Redesigning a minibinder against a yeast GRAM domain-containing protein

The target was a GRAM domain-containing protein from Saccharomycetales, with this sequence: MSLNWVMLKEGNPPFVLLPEETLKFQSPERNGIELKAKYEKGAANITATGRIFLTTKRIVFVSSHGDFNSFTILFPQIKAHTLEQPWFGPNRWRGSFVNESLENGLRQEVYDFTLVFNEGGAFEFVKMFDKVFTDVGEQLPAYSER

The starting minibinder had this sequence: DKIAEAYAIMRELKKAVEENGSEELAIRLQIVYDSVFLKKDLSDKQFEILFKALEKIRKELNQ

Here is the predicted structure of the unmutated complex.
């Protein structure tokens, strides 16, 4: 996971795709993301508004405004995930990760990131996420030398 | 501290490549970033590989 480390570009998607990486989902511009320490009482949320992207390798959030300009998490870093379907308000998709770095101002503890689907698309996202996340889990680690 | 030095170079190159680099350089830099973010701790050998990769990108940017 990282904040503000996505290499941005002009066009669509607004970030560079890695080798063999393909875009699988993109959202409208007014969806949300929230980051919060899972077990810390009174932890402030770190939030942004923008676009949700799913690729074959990662989740990317590119902000139009908020506390950060970009968020990314690689699939191996996601420890747990769930879809929340409240009776009122937008659907929310939550993933958990362990923050290992102090560089981003976060503590070394378990965090949630929550995607807030203010403009819909949560079920399409979950369907595609489950597909690409399962595919990564079935792959053998890449051998680094040829 | 080697990790603090690495982040300083990474931050400098992000700005430079986004402003003046090619898409190819941006892809290579993102690969380097993601390799750092996947690891809990870096060994001295891993830091050597990281600094060499960043320096290679810097040299190509300045060509």
């Amino acid at each position: 996971m990282s904040l503000n480390w996505v290499m941005l570009k002009e066009g669509n998607p607004p970030f560079v795709l890695l080798p063999e990486e393909t875009l699988k989902f993109q959202s409208p511009e007014r969806n949300g993301i929230e980051l919060k320490a899972k077990y810390e009482k009174g932890a402030a949320n770190i939030t942004a508004t923008g676009r949700i992207f799913l690729t074959t390798k990662r989740i990317v959030f590119v902000s139009s405004h908020g506390d950060f300009n970009s968020f990314t998490i690689l699939f191996p870093q996601i420890k747990a995930h769930t879809l929340e379907q409240p009776w009122f308000g937008p659907n929310r998709w939550r993933g958990s990760f362990v923050n290992e770095s102090l560089e981003n101002g976060l503590r070394q503890e378990v965090y949630d990131f929550t995607l807030v689907f203010n403009e819909g698309g949560a079920f399409e996202f979950v369907k595609m996420f489950d597909k690409v996340f399962t595919d990564v889990g079935e792959q053998l680690p890449a051998y680094s030398e040829r | 501290d080697k990790i603090a030095e690495a982040y300083a170079i990474m931050r400098e190159l992000k700005k430079a490549v986004e402003e003046n680099g090619s898409e190819e350089l941006a892809i290579r830099l993102q690969i380097v970033y993601d390799s750092v973010f996947l690891k809990k701790d870096l060994s001295d050998k891993q830091f050597e590989i990281l600094f060499k990769a960043l320096e290679k990108i810097r040299k190509e940017l300045n060509q």

All structures and binding outcomes described here were predicted by computer, not measured.

The first round made two edits to the binder, Tyr33Asp and Lys40Glu. Tyr33 had rested on the target's Trp5 and Met7, and Lys40 on its Glu100. The variant ranked far worse, with no reliable placement on the target. Burying a charge against greasy side chains and putting an acid beside an acid could both have contributed.

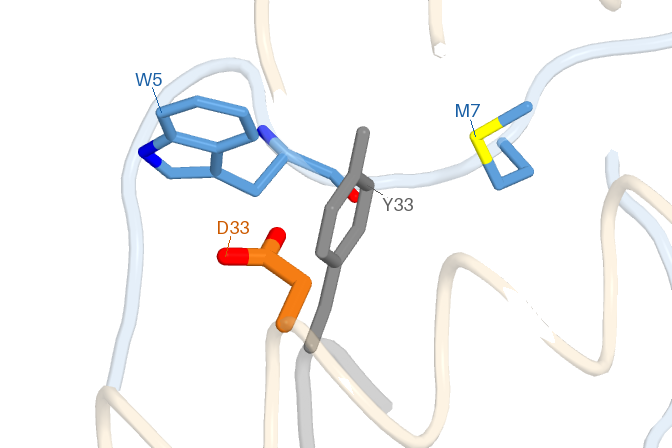
Tyr33Asp laid onto the parent's pose near Trp5 and Met7, with the old side chain gray, the new one orange and target residues blue. Here and below, any dashes link polar atoms that lie close in one sampled model; the text counts only contacts that most of the models share.

Round two tried Glu18Arg and Ala26Ser. Both old residues touched the target's Met7, and Glu18 also hydrogen-bonded to the backbone of its Leu8. The pair was computed to be strongly unfavorable. Ser26 stayed against Met7, but Arg18 found no lasting partner, perhaps because arginine cannot accept a backbone hydrogen bond as glutamate can.

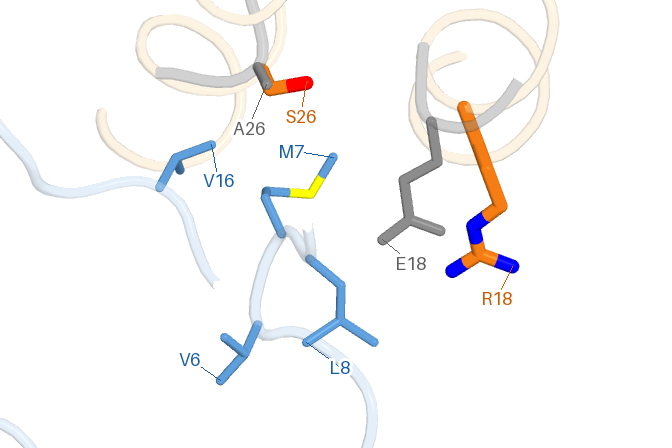
Glu18Arg and Ala26Ser, with the target's Val6, Met7, Leu8 and Val16.

Next came Ile31Glu and Phe37Val. Ile31 lay on the target's Pro19, while Phe37 covered its Ser2 and Trp5 and made a backbone hydrogen bond to Gln77. This variant was expected to be a stronger binder and became the parent sequence. Glu31 lay along the target's Leu18 and Pro19, and Val37 only grazed the surface. The binder's Tyr33 gained a hydrogen bond to Ser2 and its Lys40 a salt bridge to Glu100, so the benefit may have been indirect.

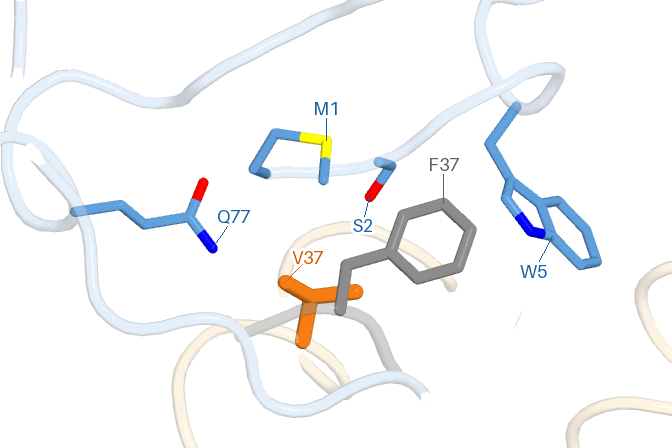
Phe37Val, with the target's Met1, Ser2, Trp5 and Gln77.

Round four combined Lys14Gln with Asp34Leu. Lys14 leaned on the target's Trp5 and Met7, and Asp34 on its Leu74. The edits were predicted to impair binding severely. Gln14 kept its neighbors, and Leu34 reached the target's Leu18, Leu74 and Leu140. However, the binder's Glu18 and Gln30 lost hydrogen bonds to the target backbone, a loss the added packing apparently could not offset.

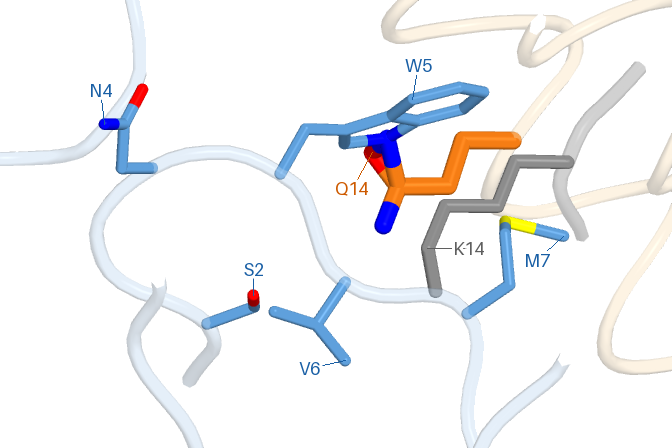
Lys14Gln, with the target's Ser2, Asn4, Trp5, Val6 and Met7.

In round five, Glu18Ile and Asp34Ser replaced the acids that met the target's Leu8 backbone and Leu74. The result ranked far below the parent sequence. Both new side chains made only glancing contact, and the binder's Gln30 lost its bond to the Met7 backbone. Weaker anchoring along this target loop was a plausible cause.

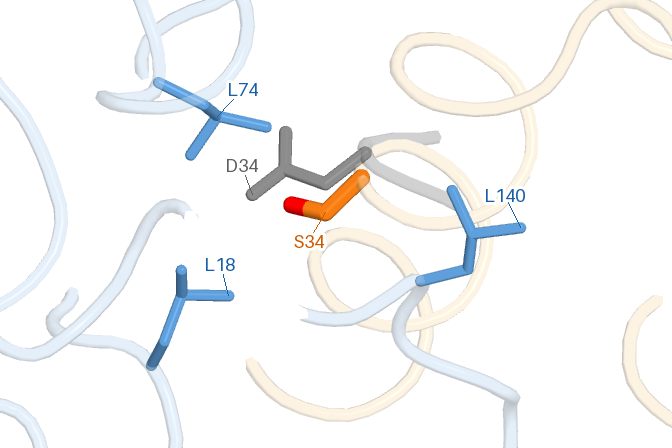
Asp34Ser, with the target's Leu18, Leu74 and Leu140.

Round six paired Lys14Ile, at the target's Trp5 and Met7, with Val37Gln, where valine brushed its Ser2 and Gln77. The computed effect was unfavorable. Ile14 held only Trp5, Gln37 hardly engaged, and the binder's Lys40 lost its salt bridge. A branched, nonpolar residue may have suited position 14 poorly.

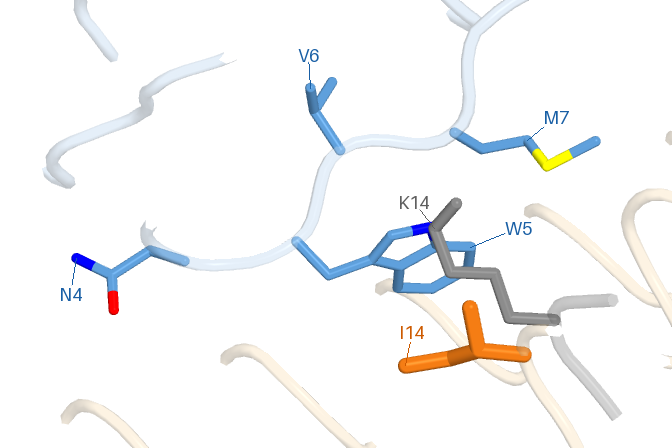
Lys14Ile, with the target's Asn4, Trp5, Val6 and Met7.

Round seven brought back Lys14Gln, now with Tyr33Ile. Lys14 lay on the target's Trp5 and Met7, and Tyr33 hydrogen-bonded to its Ser2 and Trp5. The combination was predicted to improve binding and was carried forward. Gln14 added a hydrogen bond to the target's Asn4 backbone, as did the binder's Arg11, while Ile33 offered Trp5 a compact nonpolar surface. In hindsight, this made Asp34Leu the likelier problem in round four.

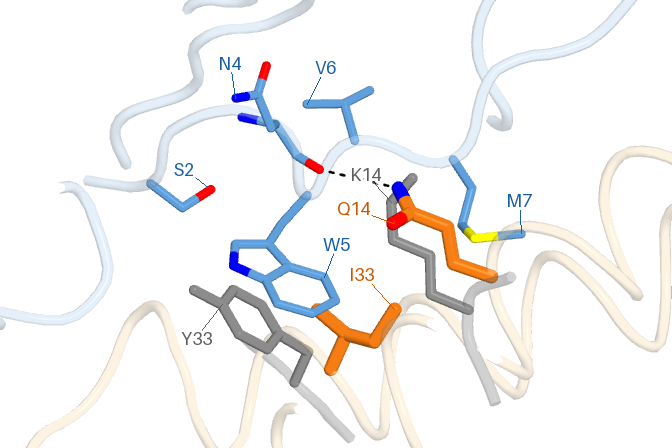
Lys14Gln and Tyr33Ile, with the target's Ser2, Asn4, Trp5, Val6 and Met7.

The eighth round tested Gln30Glu and Asp34Asn. Gln30 bonded to the backbone of the target's Trp5 and Met7, whereas Asp34 now just skimmed its Leu18. A much weaker binder was expected. Asn34 touched the target's Leu74, and Glu30 gained a salt bridge to Arg58 but lost the Trp5 bond. An amide both donates and accepts hydrogen bonds, which probably suited this backbone better than an acid did.

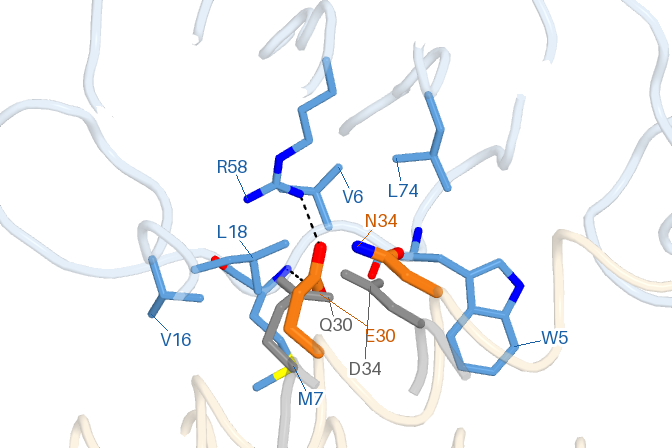
Gln30Glu and Asp34Asn, with the target's Trp5, Val6, Met7, Val16, Leu18, Arg58 and Leu74.

Round nine introduced Gln14Asn and Leu38His. Gln14 held the target's Asn4 backbone, and Leu38 sat against its Met1 and Leu74. The ranking was essentially unchanged, and the parent sequence stayed. The shorter Asn14 missed Asn4, while His38 hydrogen-bonded to the target's Gln77 and Met1 backbone, so gains and losses may have canceled.

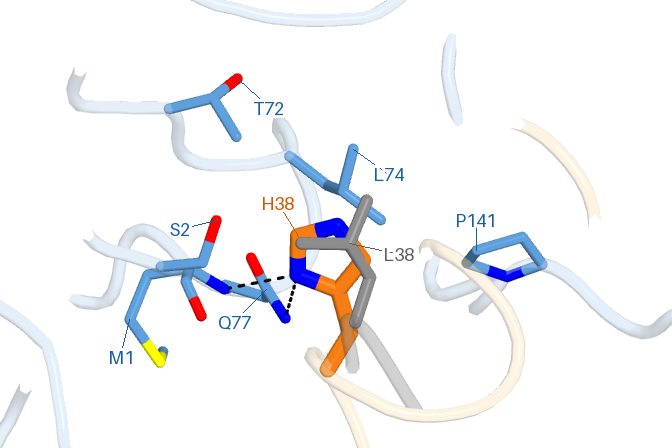
Leu38His, with the target's Met1, Ser2, Thr72, Leu74, Gln77 and Pro141.

In round ten the edits were Ala26Leu and Glu31Thr. Ala26 lightly touched the target's Met7 and Val16, and Glu31 lay on its Pro19. The pair was computed to be roughly neutral and was not kept. Leu26 filled the space against Met7 and Val16, but Thr31 slipped off Pro19, possibly an even trade.

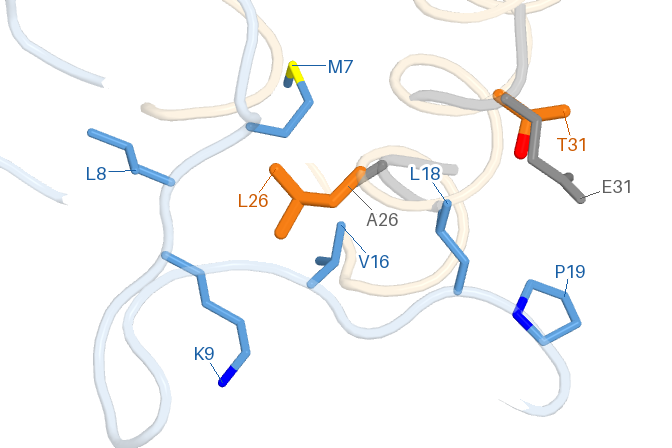
Ala26Leu and Glu31Thr, with the target's Met7, Leu8, Lys9, Val16, Leu18 and Pro19.

Round eleven put valine in two places, Met10Val and Glu18Val. Met10 rested on the target's Trp5, and Glu18 bonded to its Leu8 backbone. Predicted binding was greatly impaired. Val10 still touched Trp5, but Val18 could not make the hydrogen bond, again pointing to a need for glutamate there.

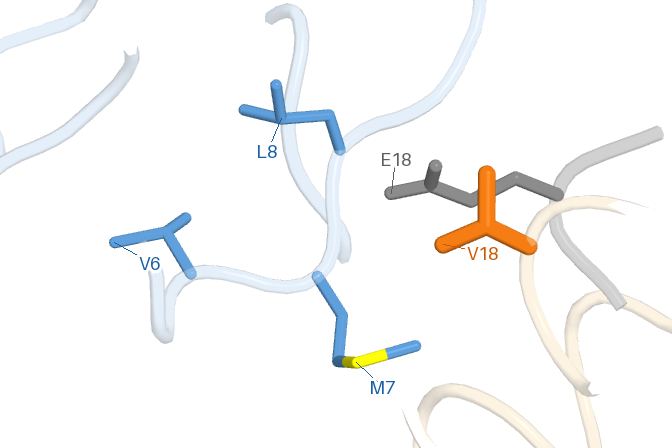
Glu18Val, with the target's Val6, Met7 and Leu8.

Then came Tyr7Phe and Lys40Tyr. Tyr7 contacted the target's Trp5 and Glu103, and Lys40 its Glu100. This variant ranked about level with the parent sequence, which was retained. Phe7 kept the same partners, and Tyr40 spread across Glu100 and Ser101. Neither the hydroxyl at position 7 nor the charge at 40 seemed essential.

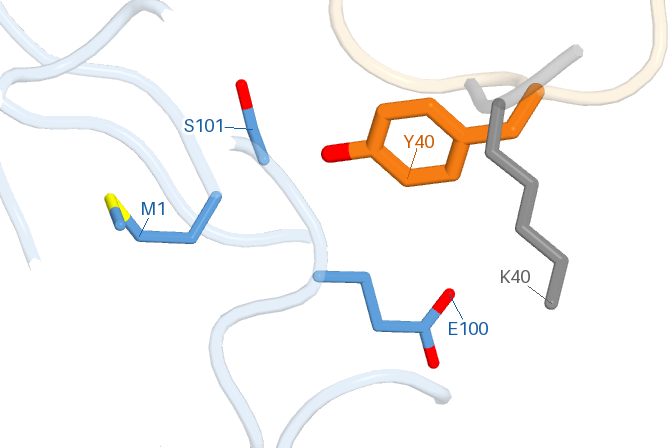
Lys40Tyr, with the target's Met1, Glu100 and Ser101.

Round thirteen made Leu38Ile and Leu50Phe. Leu38 touched the target's Met1 and Leu74, while Leu50, on the binder's third helix, had no steady partner. The edits were computed to be favorable, giving a new parent sequence. Ile38 settled against the target's Ser2 and Leu74, and Phe50 reached its Tyr143. That aromatic contact plausibly extended the interface, although neither edit was tested alone.

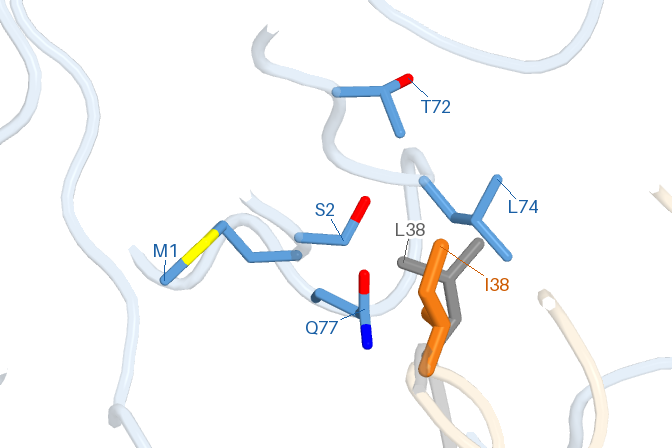
Leu38Ile, with the target's Met1, Ser2, Thr72, Leu74 and Gln77.

Round fourteen tried Ile38Leu and Lys39Val. Ile38 lay on the target's Ser2 and Leu74, and Lys39 hydrogen-bonded to its Pro141 backbone. The variant was expected to be a weaker binder. Leu38 shifted toward the target's Pro76 and Gln77, and Val39 had no side-chain donor for Pro141. Either change could have accounted for the decline.

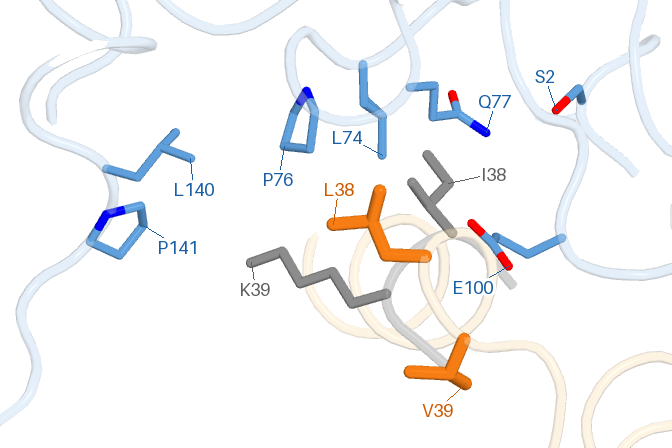
Ile38Leu and Lys39Val, with the target's Ser2, Leu74, Pro76, Gln77, Glu100, Leu140 and Pro141.

Leu29Phe and Glu31Asp followed. Leu29 touched the target's Met7, and in this parent sequence Glu31 lay on its Pro19 and Tyr143 and formed a salt bridge with Arg146. The ranking fell sharply. Phe29 stayed on Met7, but Asp31 lost all those partners, presumably because it was too short to reach them.

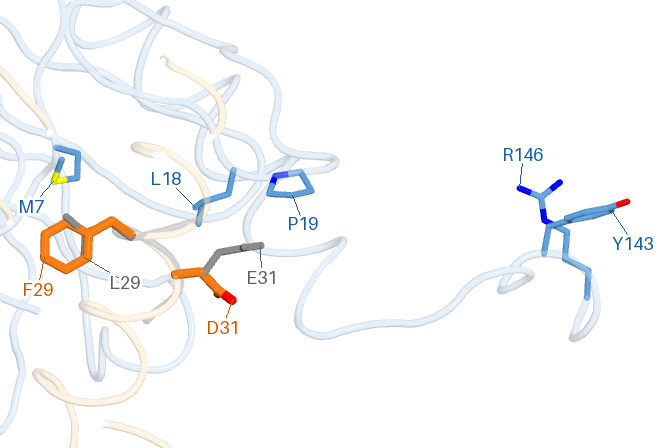
Leu29Phe and Glu31Asp, with the target's Met7, Leu18, Pro19, Tyr143 and Arg146.

Round sixteen used Met10Tyr and Val17Met, at residues resting on the target's Trp5 and Met7 respectively. This was computed to be highly unfavorable. Both contacts survived, and Tyr10 even bonded to the Trp5 backbone, but the binder's Gln30 lost its own bond there. The larger side chains may have crowded the target loop.

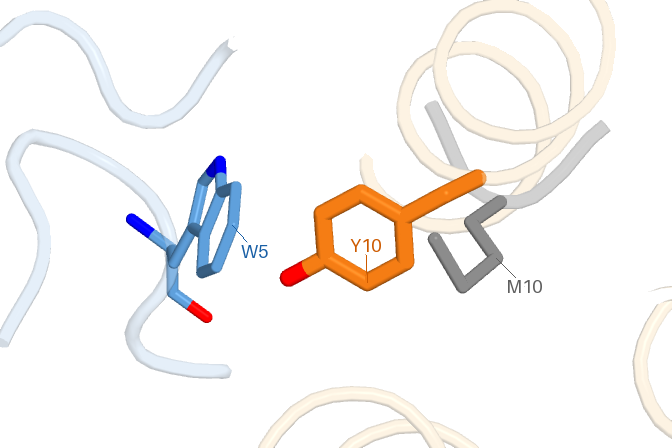
Met10Tyr, with the target's Trp5.

In round seventeen, Gln14Ile and Val17Leu altered two neighbors of the target's Met7, of which Gln14 also bonded to the Asn4 backbone. The design was expected to be a far weaker binder, and no dependable pose emerged. Isoleucine could not supply that bond, and leucine may have been too bulky, though these were only guesses without a structure.

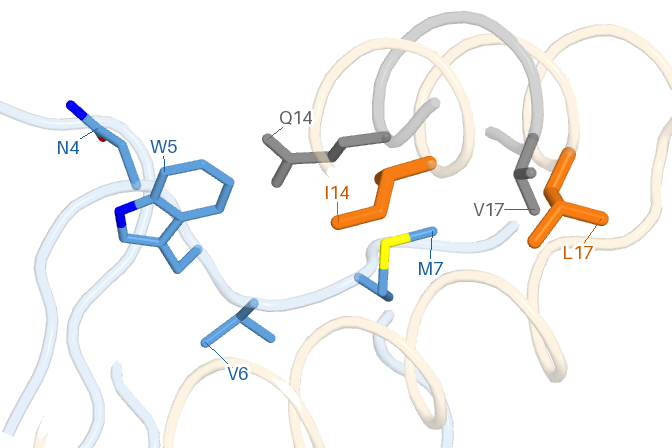
Gln14Ile and Val17Leu laid onto the parent's pose, with the target's Asn4, Trp5, Val6 and Met7.

Round eighteen made Gln14Asn and Glu18Gln, at residues bonded to the backbone of the target's Asn4 and Leu8. These edits were predicted to impair binding heavily. Asn14 kept the Asn4 bond, but Gln18 switched to the target's Val6 backbone. Since Asn14 had been tolerated in round nine, suspicion fell on the loss of Glu18.

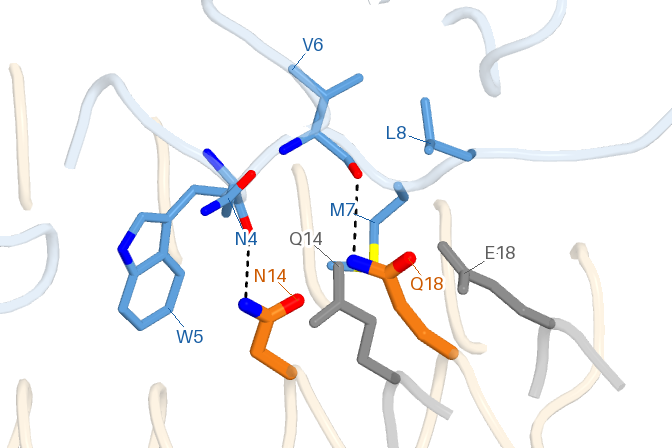
Gln14Asn and Glu18Gln, with the target's Asn4, Trp5, Val6, Met7 and Leu8.

Round nineteen tested Glu23Leu and Glu31Arg. Glu23 lay against the target's Lys9, and Glu31 paired with its Arg146. The variant ranked far worse and could not be placed with confidence. Removing both acids from beside basic residues, and setting arginine against arginine, probably spoiled the charge match.

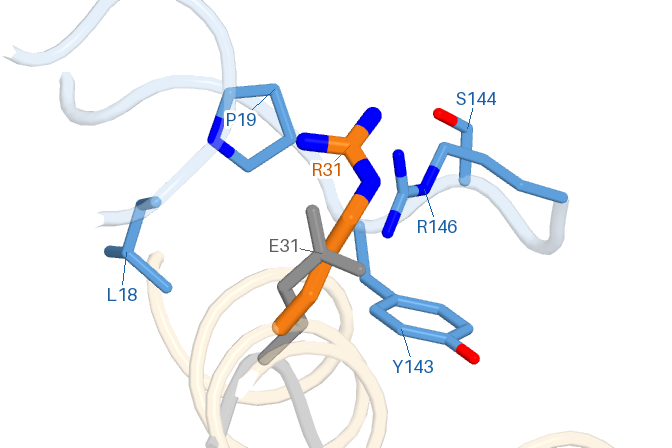
Glu31Arg laid onto the parent's pose, with the target's Leu18, Pro19, Tyr143, Ser144 and Arg146.

The best design was therefore the one from round thirteen, carrying Lys14Gln, Ile31Glu, Tyr33Ile, Phe37Val, Leu38Ile and Leu50Phe. It ranked far better than the start, and its interface was predicted with confidence. Its sequence was: DKIAEAYAIMRELQKAVEENGSEELAIRLQEVIDSVVIKKDLSDKQFEIFFKALEKIRKELNQ

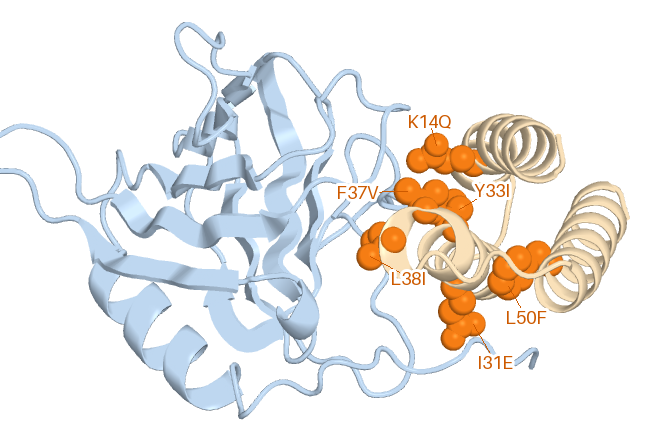
The final complex, with the target pale blue, the binder pale orange and the side chains that differ from the start as orange spheres.

The predictions favored a binder that gripped the backbone of the target's N-terminal loop, using Arg11 and Gln14 at Asn4, Gln30 at Trp5 and Met7, and Glu18 at Leu8. Around those bonds they favored moderately sized nonpolar side chains: Met10, Ile33 and Val37 on the target's Trp5, Val17 and Leu29 on its Met7, and Ile38 on its Leu74. Toward the target's C-terminus, the preferred design offered a long acid, Glu31, to Arg146, a donor, Lys39, to the Pro141 backbone, and an aromatic ring, Phe50, to Tyr143.

Because edits came in pairs, the cautions were inferences. Every variant that replaced the binder's Glu18 or Asp34 ranked far worse, although the contacts did not explain the preference for Asp34. The predictions also argued against extra bulk at binder position 17, isoleucine at 14, an acid at 30 or 33, and aspartate or arginine at 31. Above all, they favored keeping the hydrogen bonds to the target's backbone over adding new packing.